A minibinder against a Lachnospiraceae PD-(D/E)XK nuclease superfamily protein

The starting design was a 92-residue minibinder built from β-strands, which sat against a sheet of its target, a PD-(D/E)XK nuclease superfamily protein from Lachnospiraceae. All the structures and outcomes described here are computational predictions, untested by experiment.

Target sequence: MPEDPDAGIVIEVKYAKEMKKLDAACETAMAQIKDKRYDEALRDEGRCDILAYGIAFCRKRCRVVGEKL

Starting design: GERETATIDLDENEVVSIKLPSSKGGSIELEEITLEEDGDEYILRIKLRLPNGTIVEIKIRIPKDSETSVAERFVVDGDQIRLVKVDRTEIQ

Folding the sequences together gives this model.
Amino acid sequence: MPEDPDAGIVIEVKYAKEMKKLDAACETAMAQIKDKRYDEALRDEGRCDILAYGIAFCRKRCRVVGEKL
Amino acid sequence: GERETATIDLDENEVVSIKLPSSKGGSIELEEITLEEDGDEYILRIKLRLPNGTIVEIKIRIPKDSETSVAERFVVDGDQIRLVKVDRTEIQ
């Protein structure tokens, strides 16, 4: 039978100054989640899944990367 | 780990689907991102569909006049999602 999810989620959001930097800002957001180790407390609680989302936007365009850590 | 990406035009109500698998079965799907303005802040609204089909909504406030990175941490227990921590980091 289905089991309740037991997940930790980290979402980092950044603004990109220029549209051409949108993809890079998005990747920087994901990298900052990893560099700052935002996932550690969630893992220490014993969460089974750690999901990271790096999000960047410029004006009305948004880039998202989701990654299971 | 599994990785998915999308680029969305926020004016067009584009469909987004970023699915990441749950080790407990099913997936957690990011299926909507919208942007609002509220004074000196943007509000990013995010809808996640949990494995049981429940949709939860997250709101993240981002200052407009700051190059601030905002990180928020959540936990999912059953069909509930809870905010645990907010971190703001100013960027040069």
């Amino acid at each position: 039978m289905p089991e309740d999810p037991d997940a930790g989620i980290v979402i980092e959001v950044k603004y990109a100054k220029e549209m051409k930097k949108l993809d890079a800002a998005c990747e920087t957001a994901m990298a900052q989640i990893k560099d700052k180790r935002y996932d550690e407390a969630l893992r220490d609680e014993g969460r089974c899944d750690i999901l990271a989302y790096g999000i960047a936007f410029c004006r009305k365009r948004c880039r998202v990367v989701g990654e299971k850590l | 780990g599994e990785r998915e990406t999308a680029t969305i035009d926020l004016d067009e109500n584009e469909v987004v689907s970023i699915k990441l698998p749950s080790s407990k079965g099913g997936s957690i799907e990011l299926e909507e991102i919208t942007l609002e303005e509220d004074g000196d802040e943007y509000i990013l609204r995010i809808k996640l569909r949990l494995p049981n089909g429940t949709i939860v909504e997250i709101k993240i406030r981002i200052p407009k006049d700051s190059e601030t990175s905002v990180a928020e941490r959540f936990v999912v227990d059953g069909d509930q999602i809870r905010l645990v921590k907010v971190d703001r980091t100013e960027i040069q």

The binder held the target's sheet at both edges. Its first strand and the flanking loops made backbone hydrogen bonds along the target segment from Lys60 to Lys68, while its sixth strand paired with the segment from Ala7 to Val13. Between these edges, binder side chains including Leu20, Leu30, Leu44, Ile46, Ile60 and Ile62 covered a hydrophobic face formed by the target's Ile11, Val13, Leu51, Tyr53, Ile55 and Phe57. Around the rim, the binder's Arg3, Glu67 and Asp77 made salt bridges, and its sixth and seventh strands met the target's helical Tyr38.

The first variant changed isoleucine 18 to lysine, in the binder's second strand, and scored level with the starting design, which remained the running best. The isoleucine had packed against the target's Val64, whereas the lysine found no stable partner. A charged side chain is a poor match for valine, but a salt bridge appeared between the binder's Asp9 and the target's Arg61 and may have offset the loss.

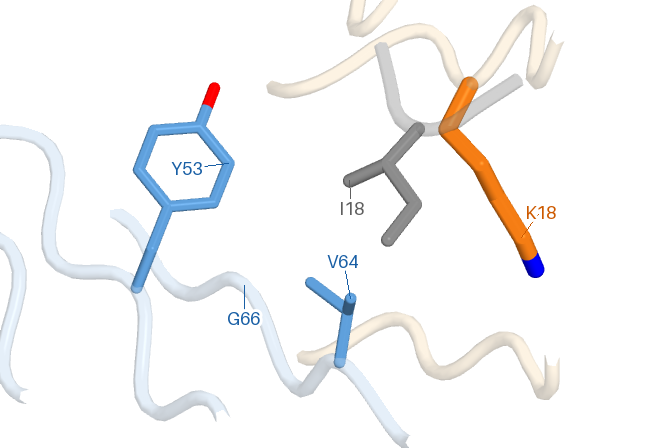
Isoleucine 18 to lysine near the target's Tyr53, Val64 and Gly66, with the old side chain in gray, the new one in orange and target residues in blue. These views use one predicted model apiece and draw its polar contacts as dashes; the discussion ignores those that don't recur across predictions.

Replacing threonine 89 with valine, in the binder's seventh strand, left computed binding essentially unchanged. The threonine had only grazed the target's Lys36 and Tyr38, and the similarly shaped valine brushed these and Gln32 just as lightly. With so little contact, exchanging a hydroxyl for a methyl probably counted for little. The threonine stayed.

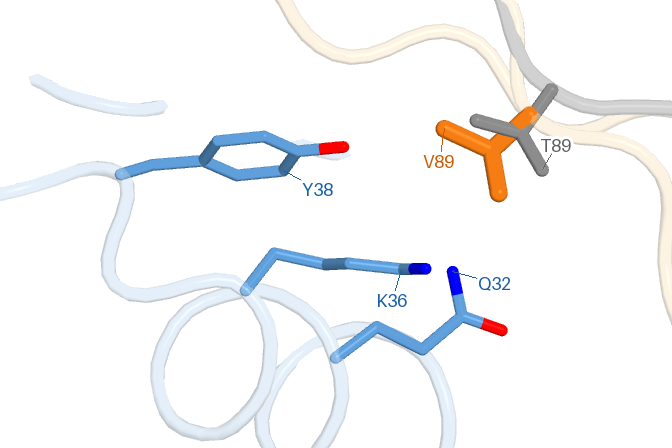
Threonine 89 to valine, with the target's Gln32, Lys36 and Tyr38.

Leucine 48 to isoleucine, in the binder's fourth strand, matched the running best in silico and was not kept. The leucine had been in faint contact with the target's Ile9 and Tyr53, and the isoleucine with Ile9 alone. Both are hydrophobic and equal in size, and moving the branch point brought no firm packing.

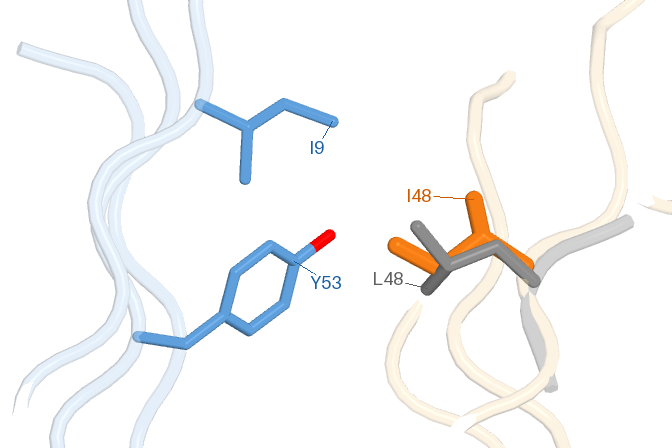
Leucine 48 to isoleucine, with the target's Ile9 and Tyr53.

With alanine 71 changed to methionine in the binder's sixth strand, the design again scored about the same. The longer side chain kept the alanine's contact with the target's Tyr38 and also reached Val10. Meanwhile the binder's Arg73 gave up its packing on Tyr38 and met the target's Leu42, so the extra bulk may have redistributed contact more than it added any. The alanine was retained.

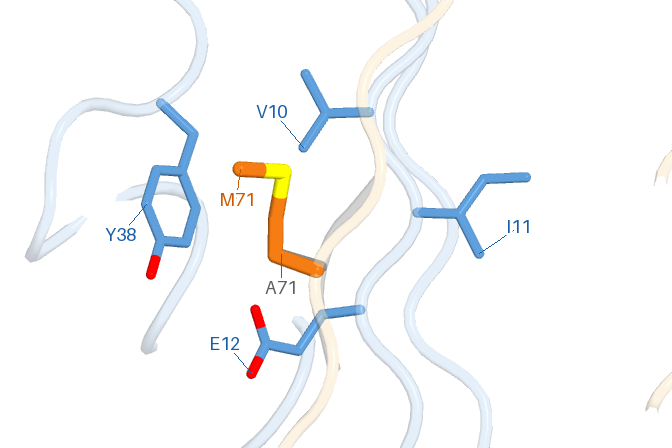
Alanine 71 to methionine, with the target's Val10, Ile11, Glu12 and Tyr38.

Phenylalanine 74 to leucine, farther along the same binder strand, made no appreciable difference to computed binding and was set aside. Like the phenylalanine, the leucine formed a backbone hydrogen bond with the target's Ile9 and packed on Ile9 and Ile11. These aliphatic partners apparently had no particular need for an aromatic ring.

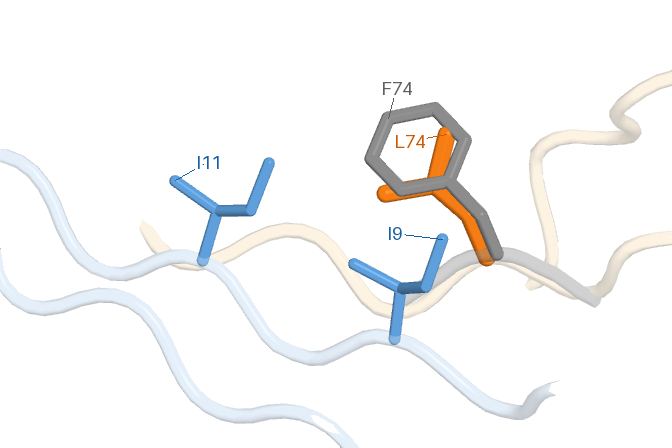
Phenylalanine 74 to leucine, with the target's Ile9 and Ile11.

The variant carrying glutamate 67 to alanine, in a binder loop, performed on a par with the running best in silico. The glutamate's salt bridge to the target's Lys17 disappeared, and the alanine made no lasting contact. Ion pairs at a rim often contribute little because water competes for both charges, which may have been the case here. The replacement was not carried forward.

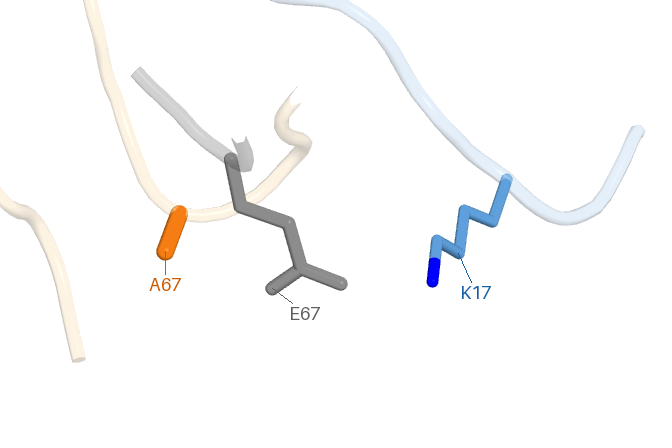
Glutamate 67 to alanine, with the target's Lys17.

Computed binding also held steady when isoleucine 33, in the binder's third strand, became valine. The isoleucine had rested on the target's Cys62 and Val64, which the valine, shorter by one carbon, scarcely reached. Close packing at this spot therefore seemed dispensable, though loosening it offered no advantage, and the isoleucine remained.

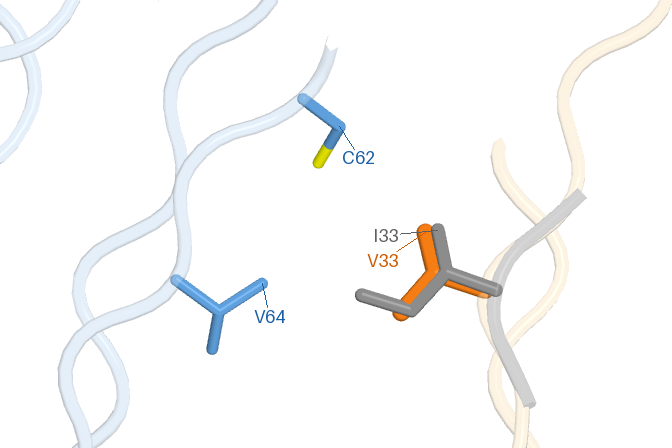
Isoleucine 33 to valine, with the target's Cys62 and Val64.

Isoleucine 18 to valine, back in the binder's second strand, scored even with the running best and was not adopted. The valine preserved the isoleucine's packing on the target's Val64, as one might expect of another β-branched hydrophobic residue. Since lysine had lost that contact with the same outcome, the position appeared to bear little of the load.

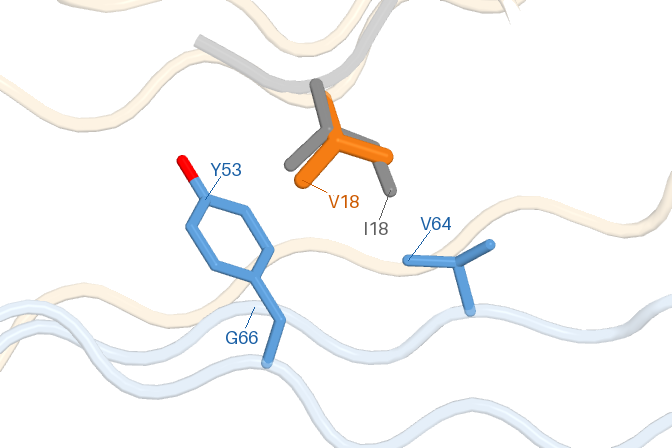
Isoleucine 18 to valine, with the target's Tyr53, Val64 and Gly66.

Changing leucine 30 to phenylalanine in the binder's third strand moved computed binding neither up nor down to any real degree. The leucine had packed on the target's Tyr53, and the larger ring extended this to Ile55 and Val64. The binder's Ile33, however, shifted from Val64 to Ile55, suggesting that neighbors were sharing out a surface already well covered. The leucine was kept.

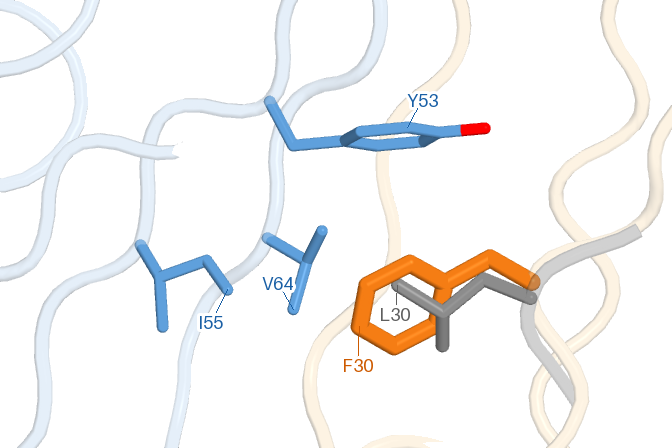
Leucine 30 to phenylalanine, with the target's Tyr53, Ile55 and Val64.

Isoleucine 33 to methionine, in that same binder strand, tied with the running best in silico. The flexible methionine maintained the contacts with the target's Cys62 and Val64 and added Ile55, while the distant salt bridge from binder Glu67 to target Lys17 lapsed. Together with the valine result, this suggested that the site accepted hydrophobic side chains of several sizes without favoring one. The running best was unchanged.

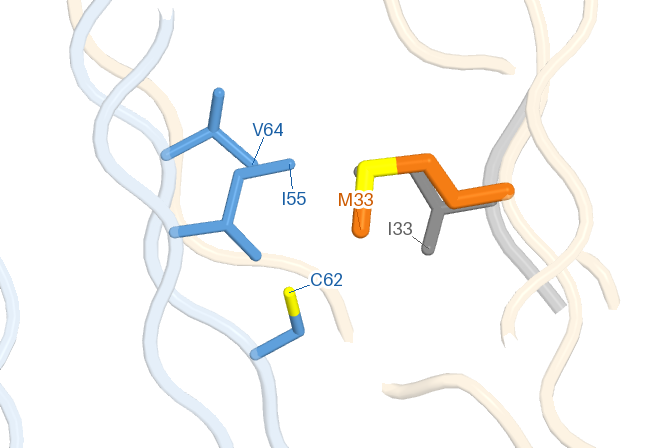
Isoleucine 33 to methionine, with the target's Ile55, Cys62 and Val64.

Aspartate 87 to asparagine, in the binder's seventh strand, gave about the same score and was left behind. The asparagine lay against the target's Tyr38 just as the aspartate had. Because this replacement removed the charge while keeping the shape, the charge was probably unimportant to that contact.

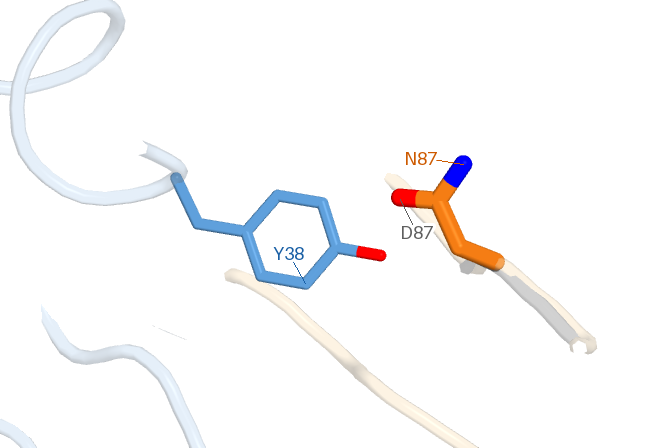
Aspartate 87 to asparagine, with the target's Tyr38.

Another replacement at that binder position, aspartate 87 to valine, likewise left computed binding flat. Packing on the target's Tyr38 dwindled to a slight touch, so the more hydrophobic side chain did not take advantage of the nearby ring. Neither variant suggested much dependence on this position, and the aspartate stayed.

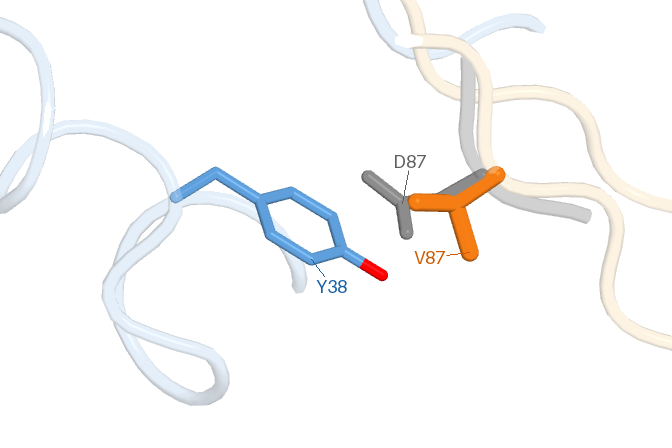
Aspartate 87 to valine, with the target's Tyr38.

When aspartate 77 in the binder's sixth strand became glutamate, the variant scored alongside the running best and was not retained. The aspartate had formed a salt bridge with the target's Arg47 while sitting close to the like-charged Asp6. The longer glutamate engaged both only weakly, so an attraction and a repulsion may have faded together.

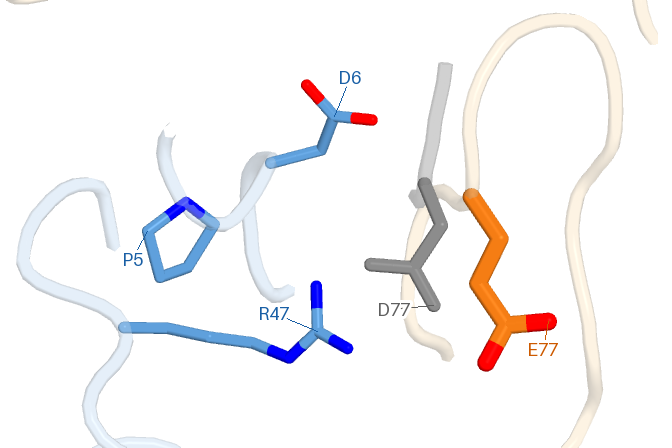
Aspartate 77 to glutamate, with the target's Pro5, Asp6 and Arg47.

Glutamate 2 to lysine, in the loop at the binder's N terminus, had no evident effect on computed binding. Both residues made the same backbone hydrogen bond with the target's Lys68. An interaction through the main chain can survive a reversal of side-chain charge, which probably explains the indifference. The glutamate remained in place.

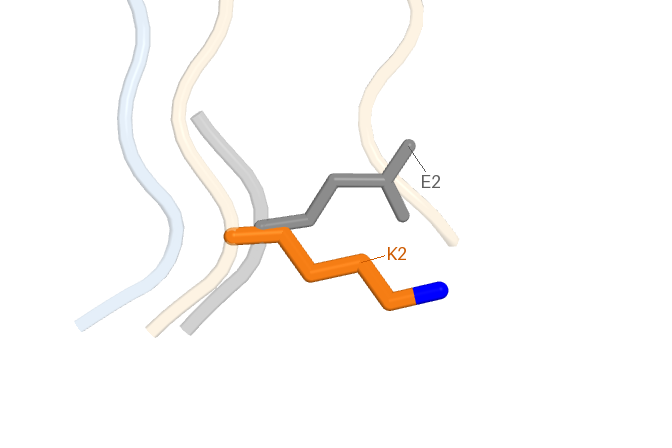
Glutamate 2 to lysine, with no target residue close enough to be drawn.

Lysine 24 to arginine, in the loop after the binder's second strand, was a draw in silico, and the lysine was kept. It had packed against the target's Glu3 and Cys48, whereas the arginine only skimmed Glu3, Asp4 and Asp49. A positive charge should suit these acidic surroundings, but the arginine settled into no salt bridge, perhaps because loops faced each other here and could move.

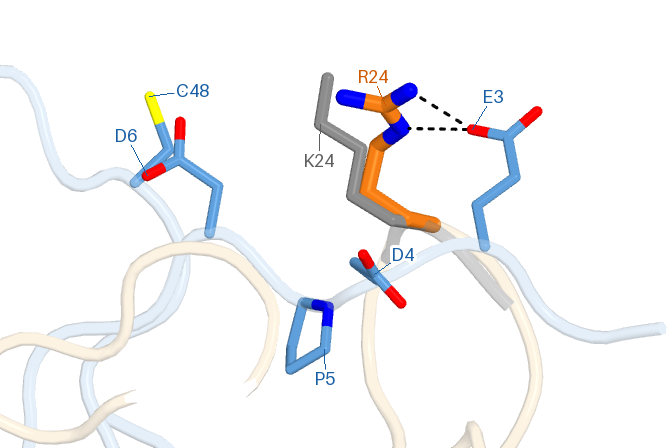
Lysine 24 to arginine, with the target's Glu3, Asp4, Pro5, Asp6 and Cys48.

Arginine 73 to isoleucine, in the binder's sixth strand, outperformed the running best in silico. The arginine had packed on the target's Val10 and Tyr38 and hydrogen-bonded to the backbone of Tyr38. The isoleucine gave up that bond, kept the packing and added the target's Leu42. Hydrogen bonds also appeared from binder Asp87 to target Tyr38 and from binder Thr89 to target Lys36, although the binder's Ile62 and Phe74 lost some packing. Arginine had itself reached Leu42 in earlier variants without benefit, so that contact alone was unlikely to be the reason. More plausibly, an uncharged, β-branched residue suited both the strand and this hydrophobic patch. This variant became the running best.

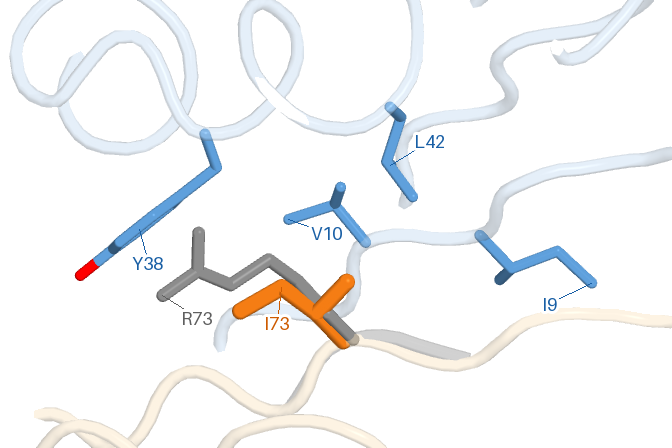
Arginine 73 to isoleucine, with the target's Ile9, Val10, Tyr38 and Leu42.

On that background, serine 22 to isoleucine, in the binder's second strand, sent computed binding up and was carried forward. The serine had hydrogen-bonded to the target's Asp49, and the isoleucine packed against it instead. The neighboring binder residue, Ser23, still made hydrogen bonds to Asp49, so the aspartate was not left without a polar partner. Isoleucine may have buried more surface or steadied the strand, but the contacts alone did not explain the gain.

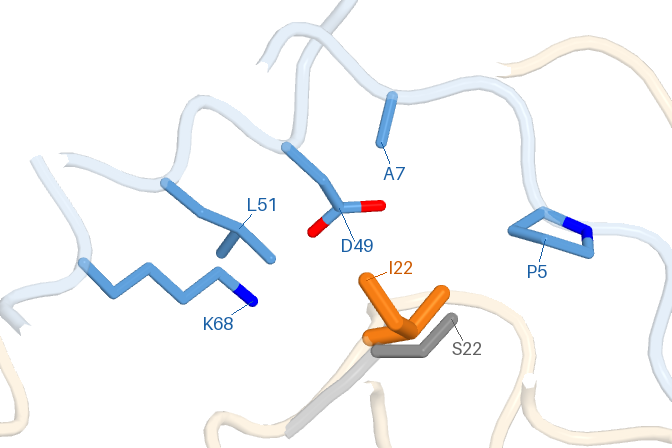
Serine 22 to isoleucine, with the target's Pro5, Ala7, Asp49, Leu51 and Lys68.

The best design overall thus carried two replacements, arginine 73 to isoleucine and serine 22 to isoleucine. It scored above the starting design, and its interface was predicted with confidence.

Final design: GERETATIDLDENEVVSIKLPISKGGSIELEEITLEEDGDEYILRIKLRLPNGTIVEIKIRIPKDSETSVAEIFVVDGDQIRLVKVDRTEIQ

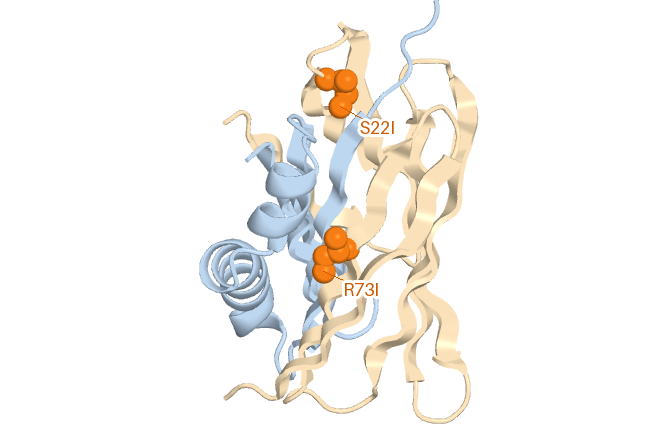
The whole final complex, with the target in pale blue, the binder in pale orange and the side chains that differ from the start as orange spheres.

For this target, the predictions favor a binder that pairs with both edges of the sheet, along Ala7 to Val13 and Lys60 to Lys68, and covers the face between them with hydrophobic side chains. In the final model, binder positions 20, 28, 30, 35, 44, 46, 60, 62 and 74 supplied much of that cover, though most were never varied. Exact size mattered little at positions 30, 33 and 74. The clearest preferences were for isoleucine at binder position 73, against the target's Val10, Tyr38 and Leu42, and at position 22, beside the target's Asp49, with Ser23 supplying the hydrogen bonds.

No variant clearly scored below the running best, so the predictions say more about what is unrewarding than about what is harmful. They argue against keeping a polar residue at binder position 22 or 73 merely for its hydrogen bond. They also give no reason to add bulk over the already covered face, or to adjust rim charges at binder positions 2, 24, 67, 77 and 87 in the ways tried here.